# Nanobody design against ribosomal RNA small subunit methyltransferase G

The target was ribosomal RNA small subunit methyltransferase G from Nautiliales, or possibly one domain of it.

Target sequence: MNKFDIFTNELLKWNKVHKFTNYKTPEEIREQIEDSLYPLEKIKHYKTALDIGTGAGFPGLVLAIAMPETKWYLVEPLKKRYSFLNYMKIKLNLDNVKIVPSRLEKADIDPVELITTRAVMPTSKIIEISRPYLEKNGKILLYKGSNALEELKEAKVNAEIISKGNRNYIFIKDI

Starting nanobody, numbered sequentially rather than by an antibody scheme: QVQLQESGGGLVQAGGSLRLSCAASGNTYLLYYMGWYRQAPGKEREFVAAIYGNGSTNYADSVKGRFTISRDNAKNTVYLQMNSLKPEDTAVYYCASIGIGYWGQGTQVTVSS

Co-folded model of the target and the binder:
């Protein structure tokens, strides 16, 4: 079994015991994996990356599996969530992953080349909290729904957008 | 969800060249970090070369300057051009989606002296 099959099976088990997420079928989880991976064709190699609010693994754990030569900080403050992420780190032997059990603004992480998030926050707020953790010429990748274009316009940033249905994947640079 | 099939292996004299191909089928956006590994008899599988979706590459020190990895995203195919082959390059060569864990079945490369 590949690492995404293992992740899917373990998340389903945790959902039964812990009421962890609303995903009830392997197909629902695979859809979230595919969503996380969709923008990867546009991602160059990065040495370091940070995911804000990884939750049950999206997008940060999924990206860390797919980008094994990138050091990933998965920033997640809620104990049930970061306990699952740490369990998956061990089970999948993800030596490139560090789980950071805090809110981003309290994290002791040196700046990184890429910041990702699917967190429910306005784009301007994401940029604000990310700035201290972003290297010069670093980039932000946002996973957004249908309101993404309006939020992006108001933030007045240099960005490229990839869309699939109601999903928008926003690459922000020159911050 | 992804199948990988290697081709292009065979027998070649030392100093010769071979080009391996890895054809992928399925969800192509899952094929972000692709690479080649090799396994000689009685040895562990070792890294050879890797390529990102944007074309950036990495090589094992033992093959730098002799091997070139490339990809054609339109054909969902990754290539390994192997030049100046040595007997110690003899191995089964595997194509992989690195990290995720999709693997091909392997193609034999034999380099005679």
């Amino acid at each position: 079994m590949n690492k995404f099959d293992i992740f899917t099976n373990e998340l389903l088990k945790w959902n039964k015991v812990h009421k962890f997420t609303n995903y009830k079928t392997p197909e629902e989880i695979r859809e979230q994996i595919e969503d996380s991976l969709y923008p990867l064709e546009k991602i160059k190699h990065y040495k370091t990356a940070l995911d804000i609010g990884t939750g049950a693994g999206f997008p940060g754990l999924v990206l860390a599996i797919a980008m094994p030569e990138t050091k990933w900080y998965l920033v997640e403050p809620l104990k049930k969530r970061y306990s699952f992420l740490n369990y998956m780190k061990i089970k999948l032997n993800l030596d490139n992953v560090k789980i950071v059990p805090s809110r981003l603004e309290k994290a002791d992480i040196d700046p990184v080349e890429l910041i990702t998030t699917r967190a429910v926050m306005p784009t301007s707020k994401i940029i604000e909290i990310s700035r201290p953790y972003l290297e010069k010429n670093g980039k932000i990748l946002l996973y957004k729904g249908s309101n993404a274009l309006e939020e992006l316009k108001e933030a007045k940033v240099n960005a490229e957008i990839i869309s699939k249905g109601n999903r928008n994947y926003i690459f922000i640079k020159d911050i | 969800q992804v199948q990988l099939q290697e081709s292009g292996g065979g027998l070649v004299q030392a100093g010769g060249s071979l080009r391996l191909s890895c054809a992928a089928s399925g969800n192509t956006y899952l094929l972000y970090y692709m690479g080649w590994y090799r396994q000689a008899p009685g040895k562990e599988r070792e890294f050879v070369a890797a390529i990102y979706g944007n074309g950036s590459t990495n090589y094992a020190d033992s093959v730098k300057g002799r091997f070139t990895i490339s990809r054609d995203n339109a054909k969902n195919t990754v290539y390994l051009q192997m030049n100046s082959l040595k007997p110690e390059d003899t191995a089964v060569y595997y194509c992989a989606s690195i990290g995720i864990g999709y693997w091909g079945q392997g193609t034999q490369v034999t380099v005679s002296s």

All structures and outcomes here were computed, with no binding experiments behind them.

## Contacts across the three binding loops

The first mutant put asparagine in place of Tyr29 in the binder's CDR1 loop, and it underperformed the starting sequence in silico. Tyr29 had hydrogen-bonded to target Glu34 and lain against Leu37 and Tyr38 on the same helix. Asparagine was probably too small and polar to cover that surface, and the mutant could not be placed reliably.

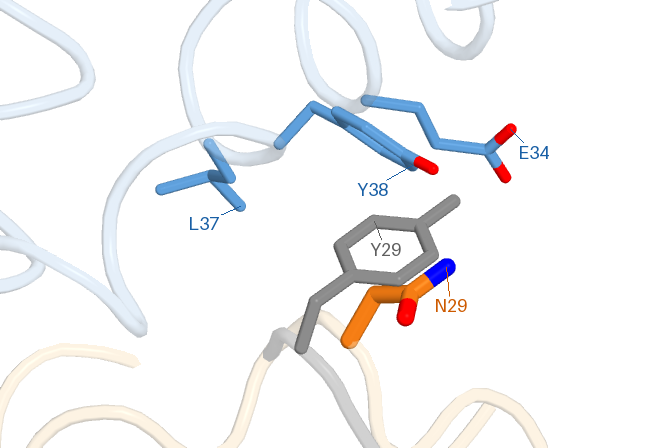
Asparagine (orange) in place of Tyr29 (gray), overlaid on the earlier pose beside target Glu34, Leu37 and Tyr38 (blue). Only one of the repeated predictions is pictured each time, with dashes for its possible hydrogen bonds; the text counts only contacts that most of the models share.

With valine in place of Ile100 in CDR3, the binder outperformed the start in silico. Both residues made a backbone hydrogen bond with target Lys3 and touched target Phe4 and Ala66, so the contacts did not explain the gain. This mutant became the parent sequence, the design on which further swaps were made and against which they were compared.

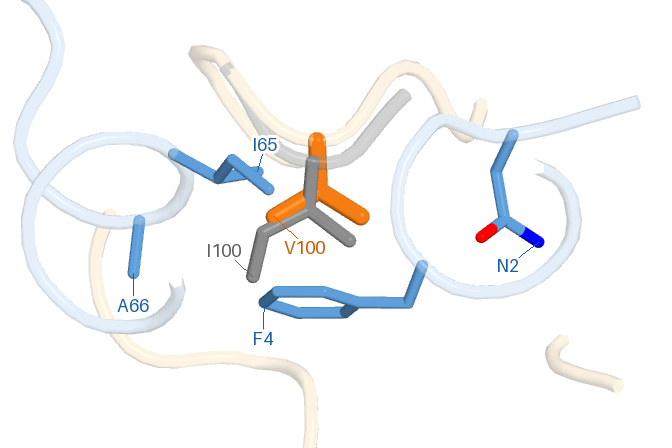
Valine in place of Ile100, with target Asn2, Phe4, Ile65 and Ala66.

Tyrosine in place of Asn58 in CDR2 underperformed badly in silico. Although Asn58 had hydrogen-bonded to target Glu69 in the starting design, it had no consistent partner in this parent sequence. No lost contact therefore explained why the mutant lacked a dependable pose.

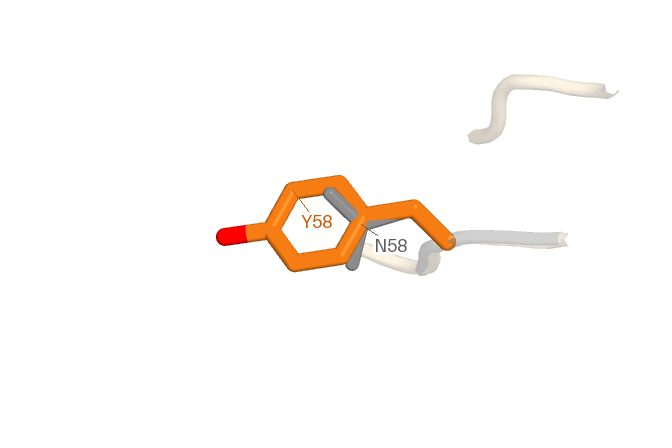
Tyrosine in place of Asn58, overlaid on the earlier pose, with no target residue near enough to draw.

## CDR2 and its neighbors at target Glu41, His45 and Glu69

A mutant with arginine in place of Gly53 far outperformed the parent sequence in silico. Glycine had only grazed target Glu41, whereas the long, positive arginine lay against it and formed a salt bridge. Binder Thr28 also gained a hydrogen bond to that glutamate. Giving an underused acidic group two partners plausibly explained the gain, and Arg53 was carried forward.

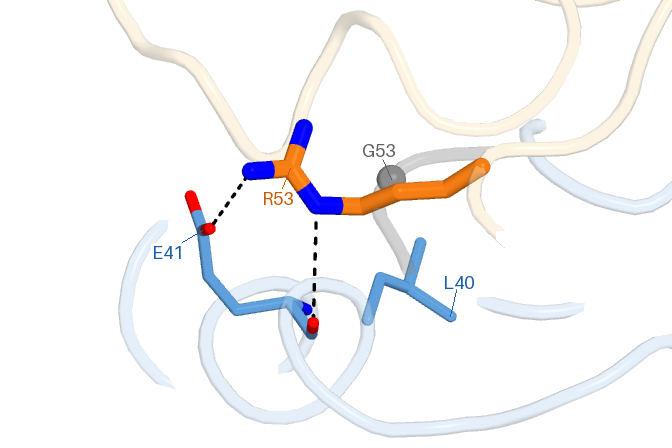
Arginine in place of Gly53, with target Leu40 and Glu41.

Methionine in place of Tyr33, arginine in place of Tyr52 and aspartate in place of Asn58 together underperformed by a wide margin in silico. All three original residues had hydrogen-bonded to target Glu69. Arg52 formed a salt bridge with it, but Asp58 brought a like charge close, and Met33 lost both the hydrogen bond and the contact with target Pro68. Binder Leu30 also left target Phe4, and binder Tyr102 lost its bond to target Asn2. Repulsion may have contributed, though no single swap could be blamed.

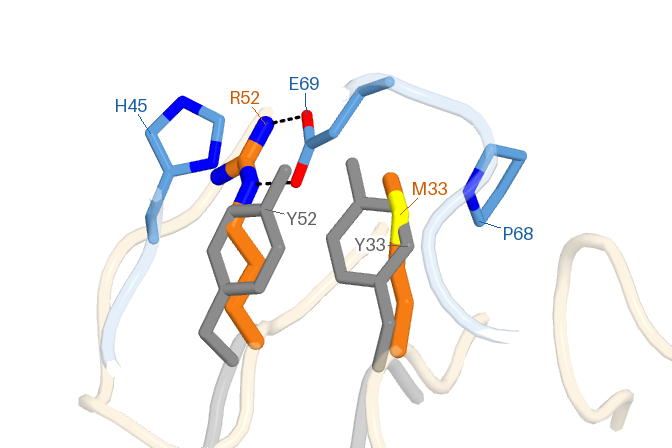
Arginine in place of Tyr52 and methionine in place of Tyr33, with target His45, Pro68 and Glu69.

On the parent sequence carrying Arg53, tyrosine in place of Asn58 greatly underperformed in silico. The hydrogen bond to target Glu69 gave way to packing against that residue and target His45, and the binder shifted. New contacts appeared, including binder Tyr52 against target Lys44, but Thr28 and Tyr32 of the binder lost their hydrogen bonds to target Glu41 and the Lys44 backbone. The ring seemed to fit only at a cost to bonds elsewhere.

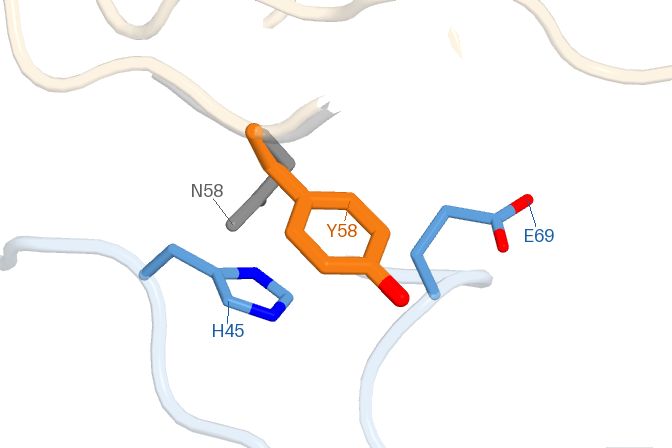
Tyrosine in place of Asn58 near target His45 and Glu69, with the old binder overlaid on the new pose.

The next mutant combined aspartate in place of Tyr33, glutamine in place of Asn54 and threonine in place of Val100, and it underperformed severely in silico. In the parent sequence, Tyr33 had engaged target Pro68 and Glu69, Asn54 had touched target Lys44, and Val100 had rested on target Phe4 and Ala66. No trustworthy pose emerged. An acid facing Glu69 was a plausible liability, but the swaps were not separated.

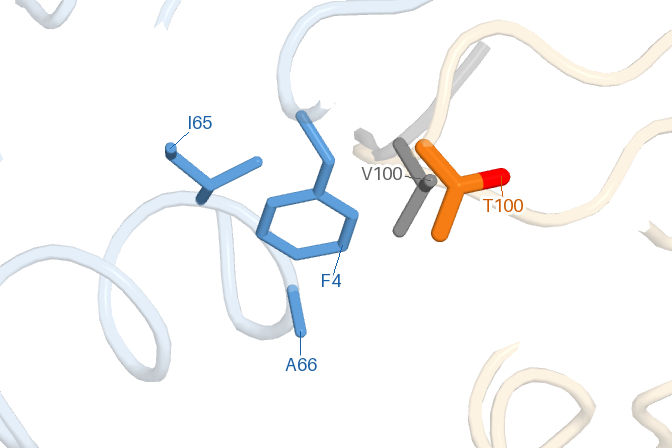
Threonine in place of Val100, overlaid on the earlier pose beside target Phe4, Ile65 and Ala66.

Putting threonine in place of Tyr52 made the binder underperform heavily in silico. Tyrosine had leaned on target His45 and hydrogen-bonded to both it and target Glu69. Threonine also offered a hydroxyl, but presumably lacked the reach to bridge them, and the mutant's placement was uncertain.

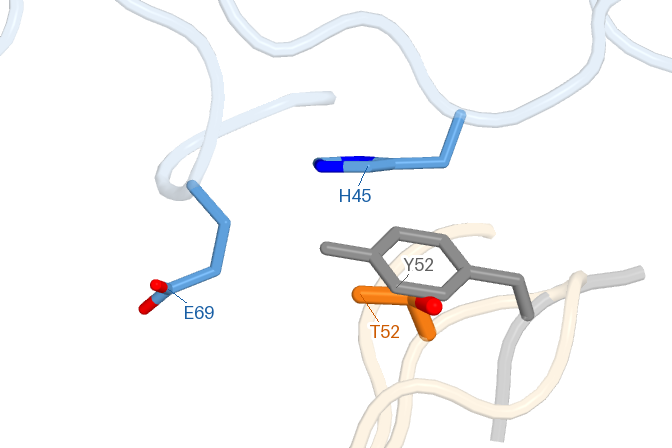
Threonine in place of Tyr52, with target His45 and Glu69.

## CDR3 at target Phe4, Ala66 and Pro68

Leucine in place of Val100 far underperformed the parent sequence in silico. Valine had sat against target Phe4 and Ala66 while its backbone bonded to target Lys3, but leucine yielded no convincing complex. Since the equally large isoleucine had fitted here, shape probably mattered more than hydrophobicity.

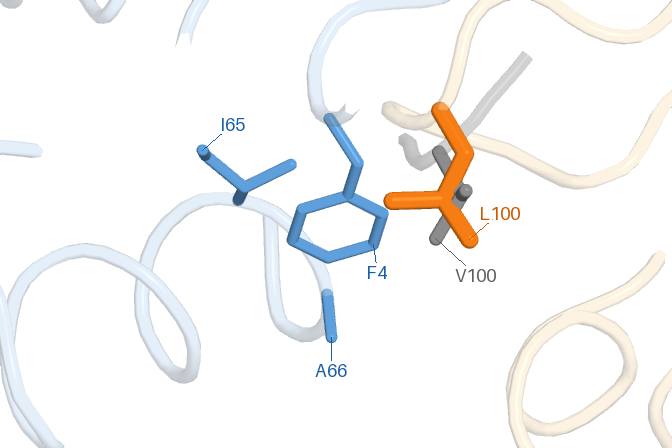
Leucine in place of Val100, with target Phe4, Ile65 and Ala66.

With phenylalanine in place of Ile98, the mutant underperformed sharply in silico. Isoleucine had only brushed target Ala66 and Pro68, and the mutant had no reliable pose. Light contact need not mean spare room, and the rigid ring may have crowded the interface or its own loop.

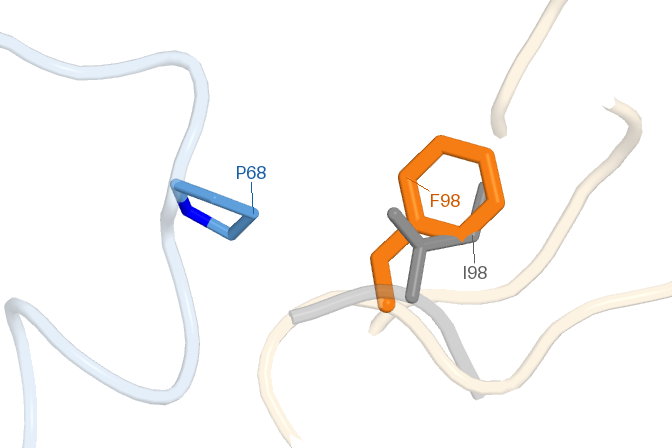
Phenylalanine in place of Ile98, with target Pro68.

## Around target Lys44 and His45

Aspartate in place of Asn54, lysine in place of Ser56 and valine in place of Ile98 jointly outperformed the parent sequence in silico. Asp54 kept the contact with target Lys44 and added a hydrogen bond to the backbone of target His45. Lys56 reached that histidine, whereas serine had lacked a steady partner. Val98 stayed as peripheral as isoleucine had been, while the backbone of binder Gly99 gained a bond to target Lys3. The added contacts probably helped, though no swap could be credited alone. All three were kept.

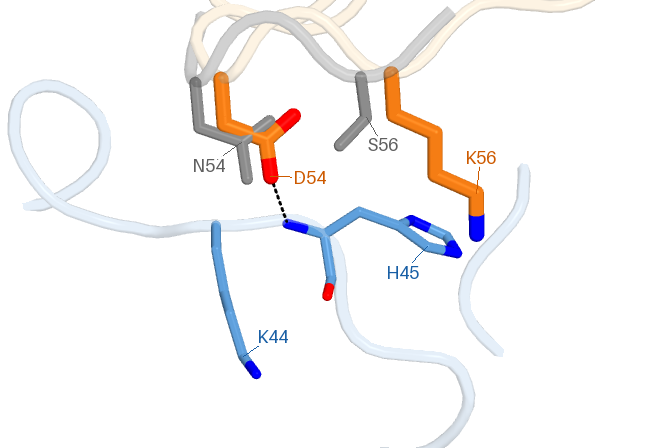
Aspartate in place of Asn54 and lysine in place of Ser56, with target Lys44 and His45.

In this new background, tyrosine in place of Asn58 underperformed in silico. It hydrogen-bonded to target His45 instead of Glu69. Binder Tyr33 also lost its bond to Glu69, and binder Tyr29 no longer touched target Glu41. The compact amide apparently suited the surrounding network better than the ring.

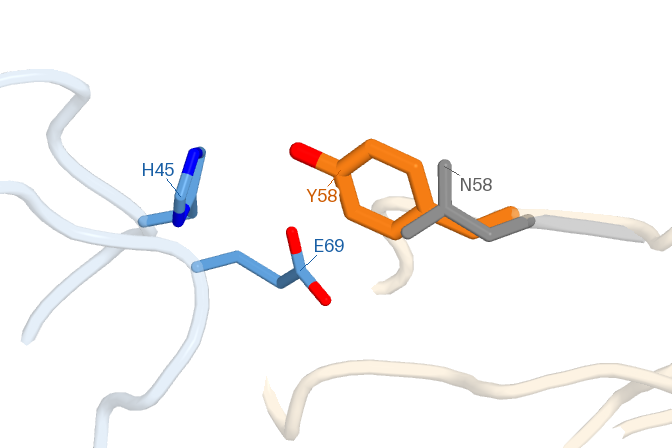
Tyrosine in place of Asn58, with target His45 and Glu69.

## The target's amino terminus

Glutamate in place of Val100 outperformed the parent sequence by a large margin in silico. Valine had touched target Phe4, Ile65 and Ala66. Glutamate gave these up, kept the backbone bond to target Lys3, and lay along that lysine to form a salt bridge. Elsewhere, binder Tyr52 and Asn58 gained packing against target Glu69, binder Tyr29 traded target Glu34 for Leu40, and binder Leu30 and Asp54 stopped packing against target Phe4 and Lys44, respectively. The charge pair appeared to be worth more than the small hydrophobic contact, and Glu100 joined the parent sequence.

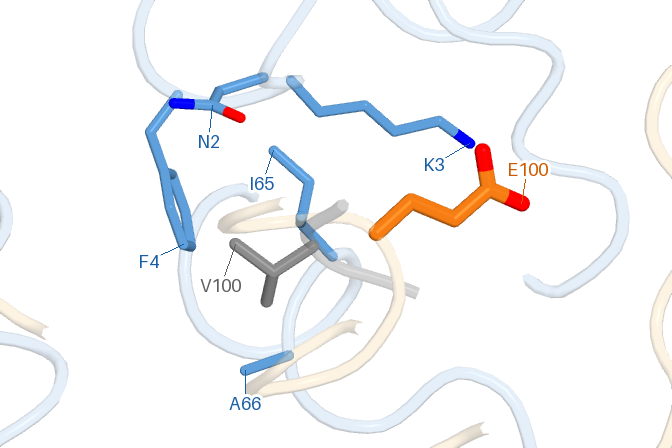
Glutamate in place of Val100, with target Asn2, Lys3, Phe4, Ile65 and Ala66.

## CDR1 at target Leu40, Met67 and Pro68

The mutant with threonine in place of Tyr32 strongly underperformed in silico. Tyrosine had nestled among target Leu40, Ile43, Lys44 and Met67 and hydrogen-bonded to the Lys44 backbone. Threonine reached only Leu40, and the pose moved. Binder Asp54 regained contacts with target Lys44 and His45, but binder Tyr29 lost its backbone bond to target Glu41, and binder Leu30 exchanged target Leu37 for Phe4. The large ring had probably anchored CDR1.

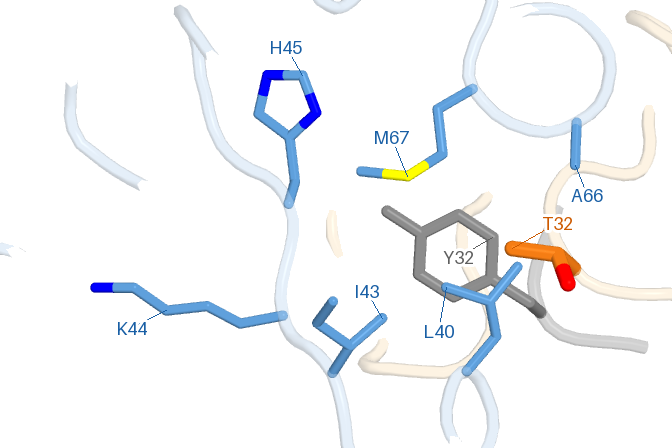
Threonine in place of Tyr32, with target Leu40, Ile43, Lys44, His45, Ala66 and Met67.

Combining arginine in place of Tyr33, serine in place of Ala50 and phenylalanine in place of Tyr102 gave a mutant that far underperformed in silico. Tyr33 had contacted target Pro68 and bonded to target Glu69, Ala50 had scarcely reached that glutamate, and Tyr102 had rested on target Phe4. Although arginine offered a charge complementary to Glu69, no credible pose resulted, and the cause remained unresolved.

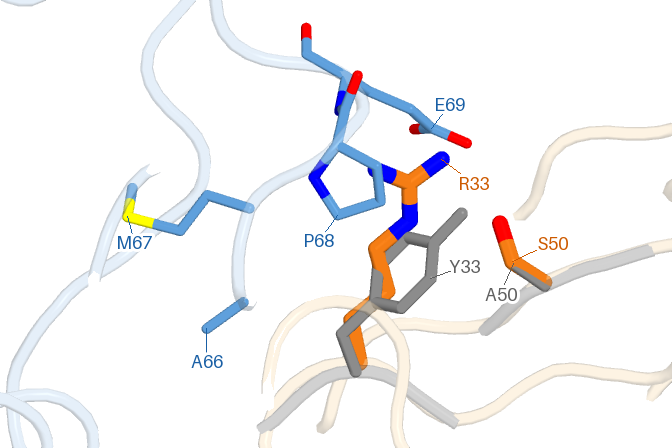
Arginine in place of Tyr33 and serine in place of Ala50, overlaid on the earlier pose beside target Ala66, Met67, Pro68 and Glu69.

## The whole interface

The best design carried Arg53, Asp54, Lys56, Val98 and Glu100. It far outperformed the start in silico, and its interface was predicted with confidence.

Final sequence: QVQLQESGGGLVQAGGSLRLSCAASGNTYLLYYMGWYRQAPGKEREFVAAIYRDGKTNYADSVKGRFTISRDNAKNTVYLQMNSLKPEDTAVYYCASVGEGYWGQGTQVTVSS

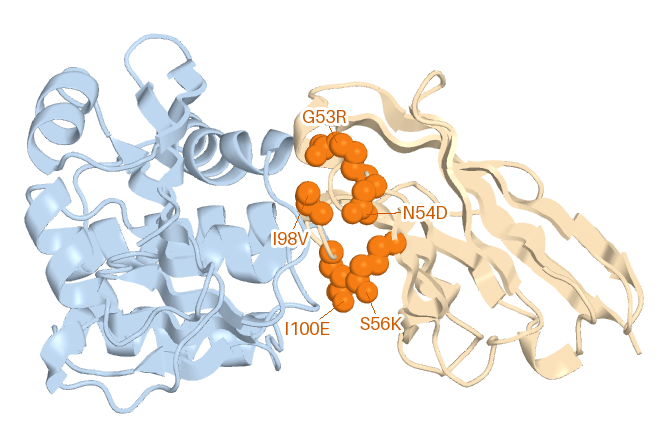
The final complex, with the target pale blue, the binder pale orange and side chains that differ from the start as orange spheres.

The predictions favored a binder that combined aromatic contacts with two salt bridges, from arginine at position 53 to target Glu41 and from glutamate at 100 to target Lys3. Tyrosine was preferred at binder positions 29, 32 and 52, where it covered the target surfaces around Leu37, Met67 and His45. Binder Tyr33 and Asn58 joined Tyr52 in hydrogen-bonding to target Glu69, although Tyr33 was never changed alone. Likewise, binder Asp54, Lys56 and Val98 were supported only as a set.

The predictions disfavored short polar side chains at binder positions 29, 32 and 52, tyrosine at 58, phenylalanine at 98 and leucine at 100. More tentatively, they argued against placing an acid beside target Glu69.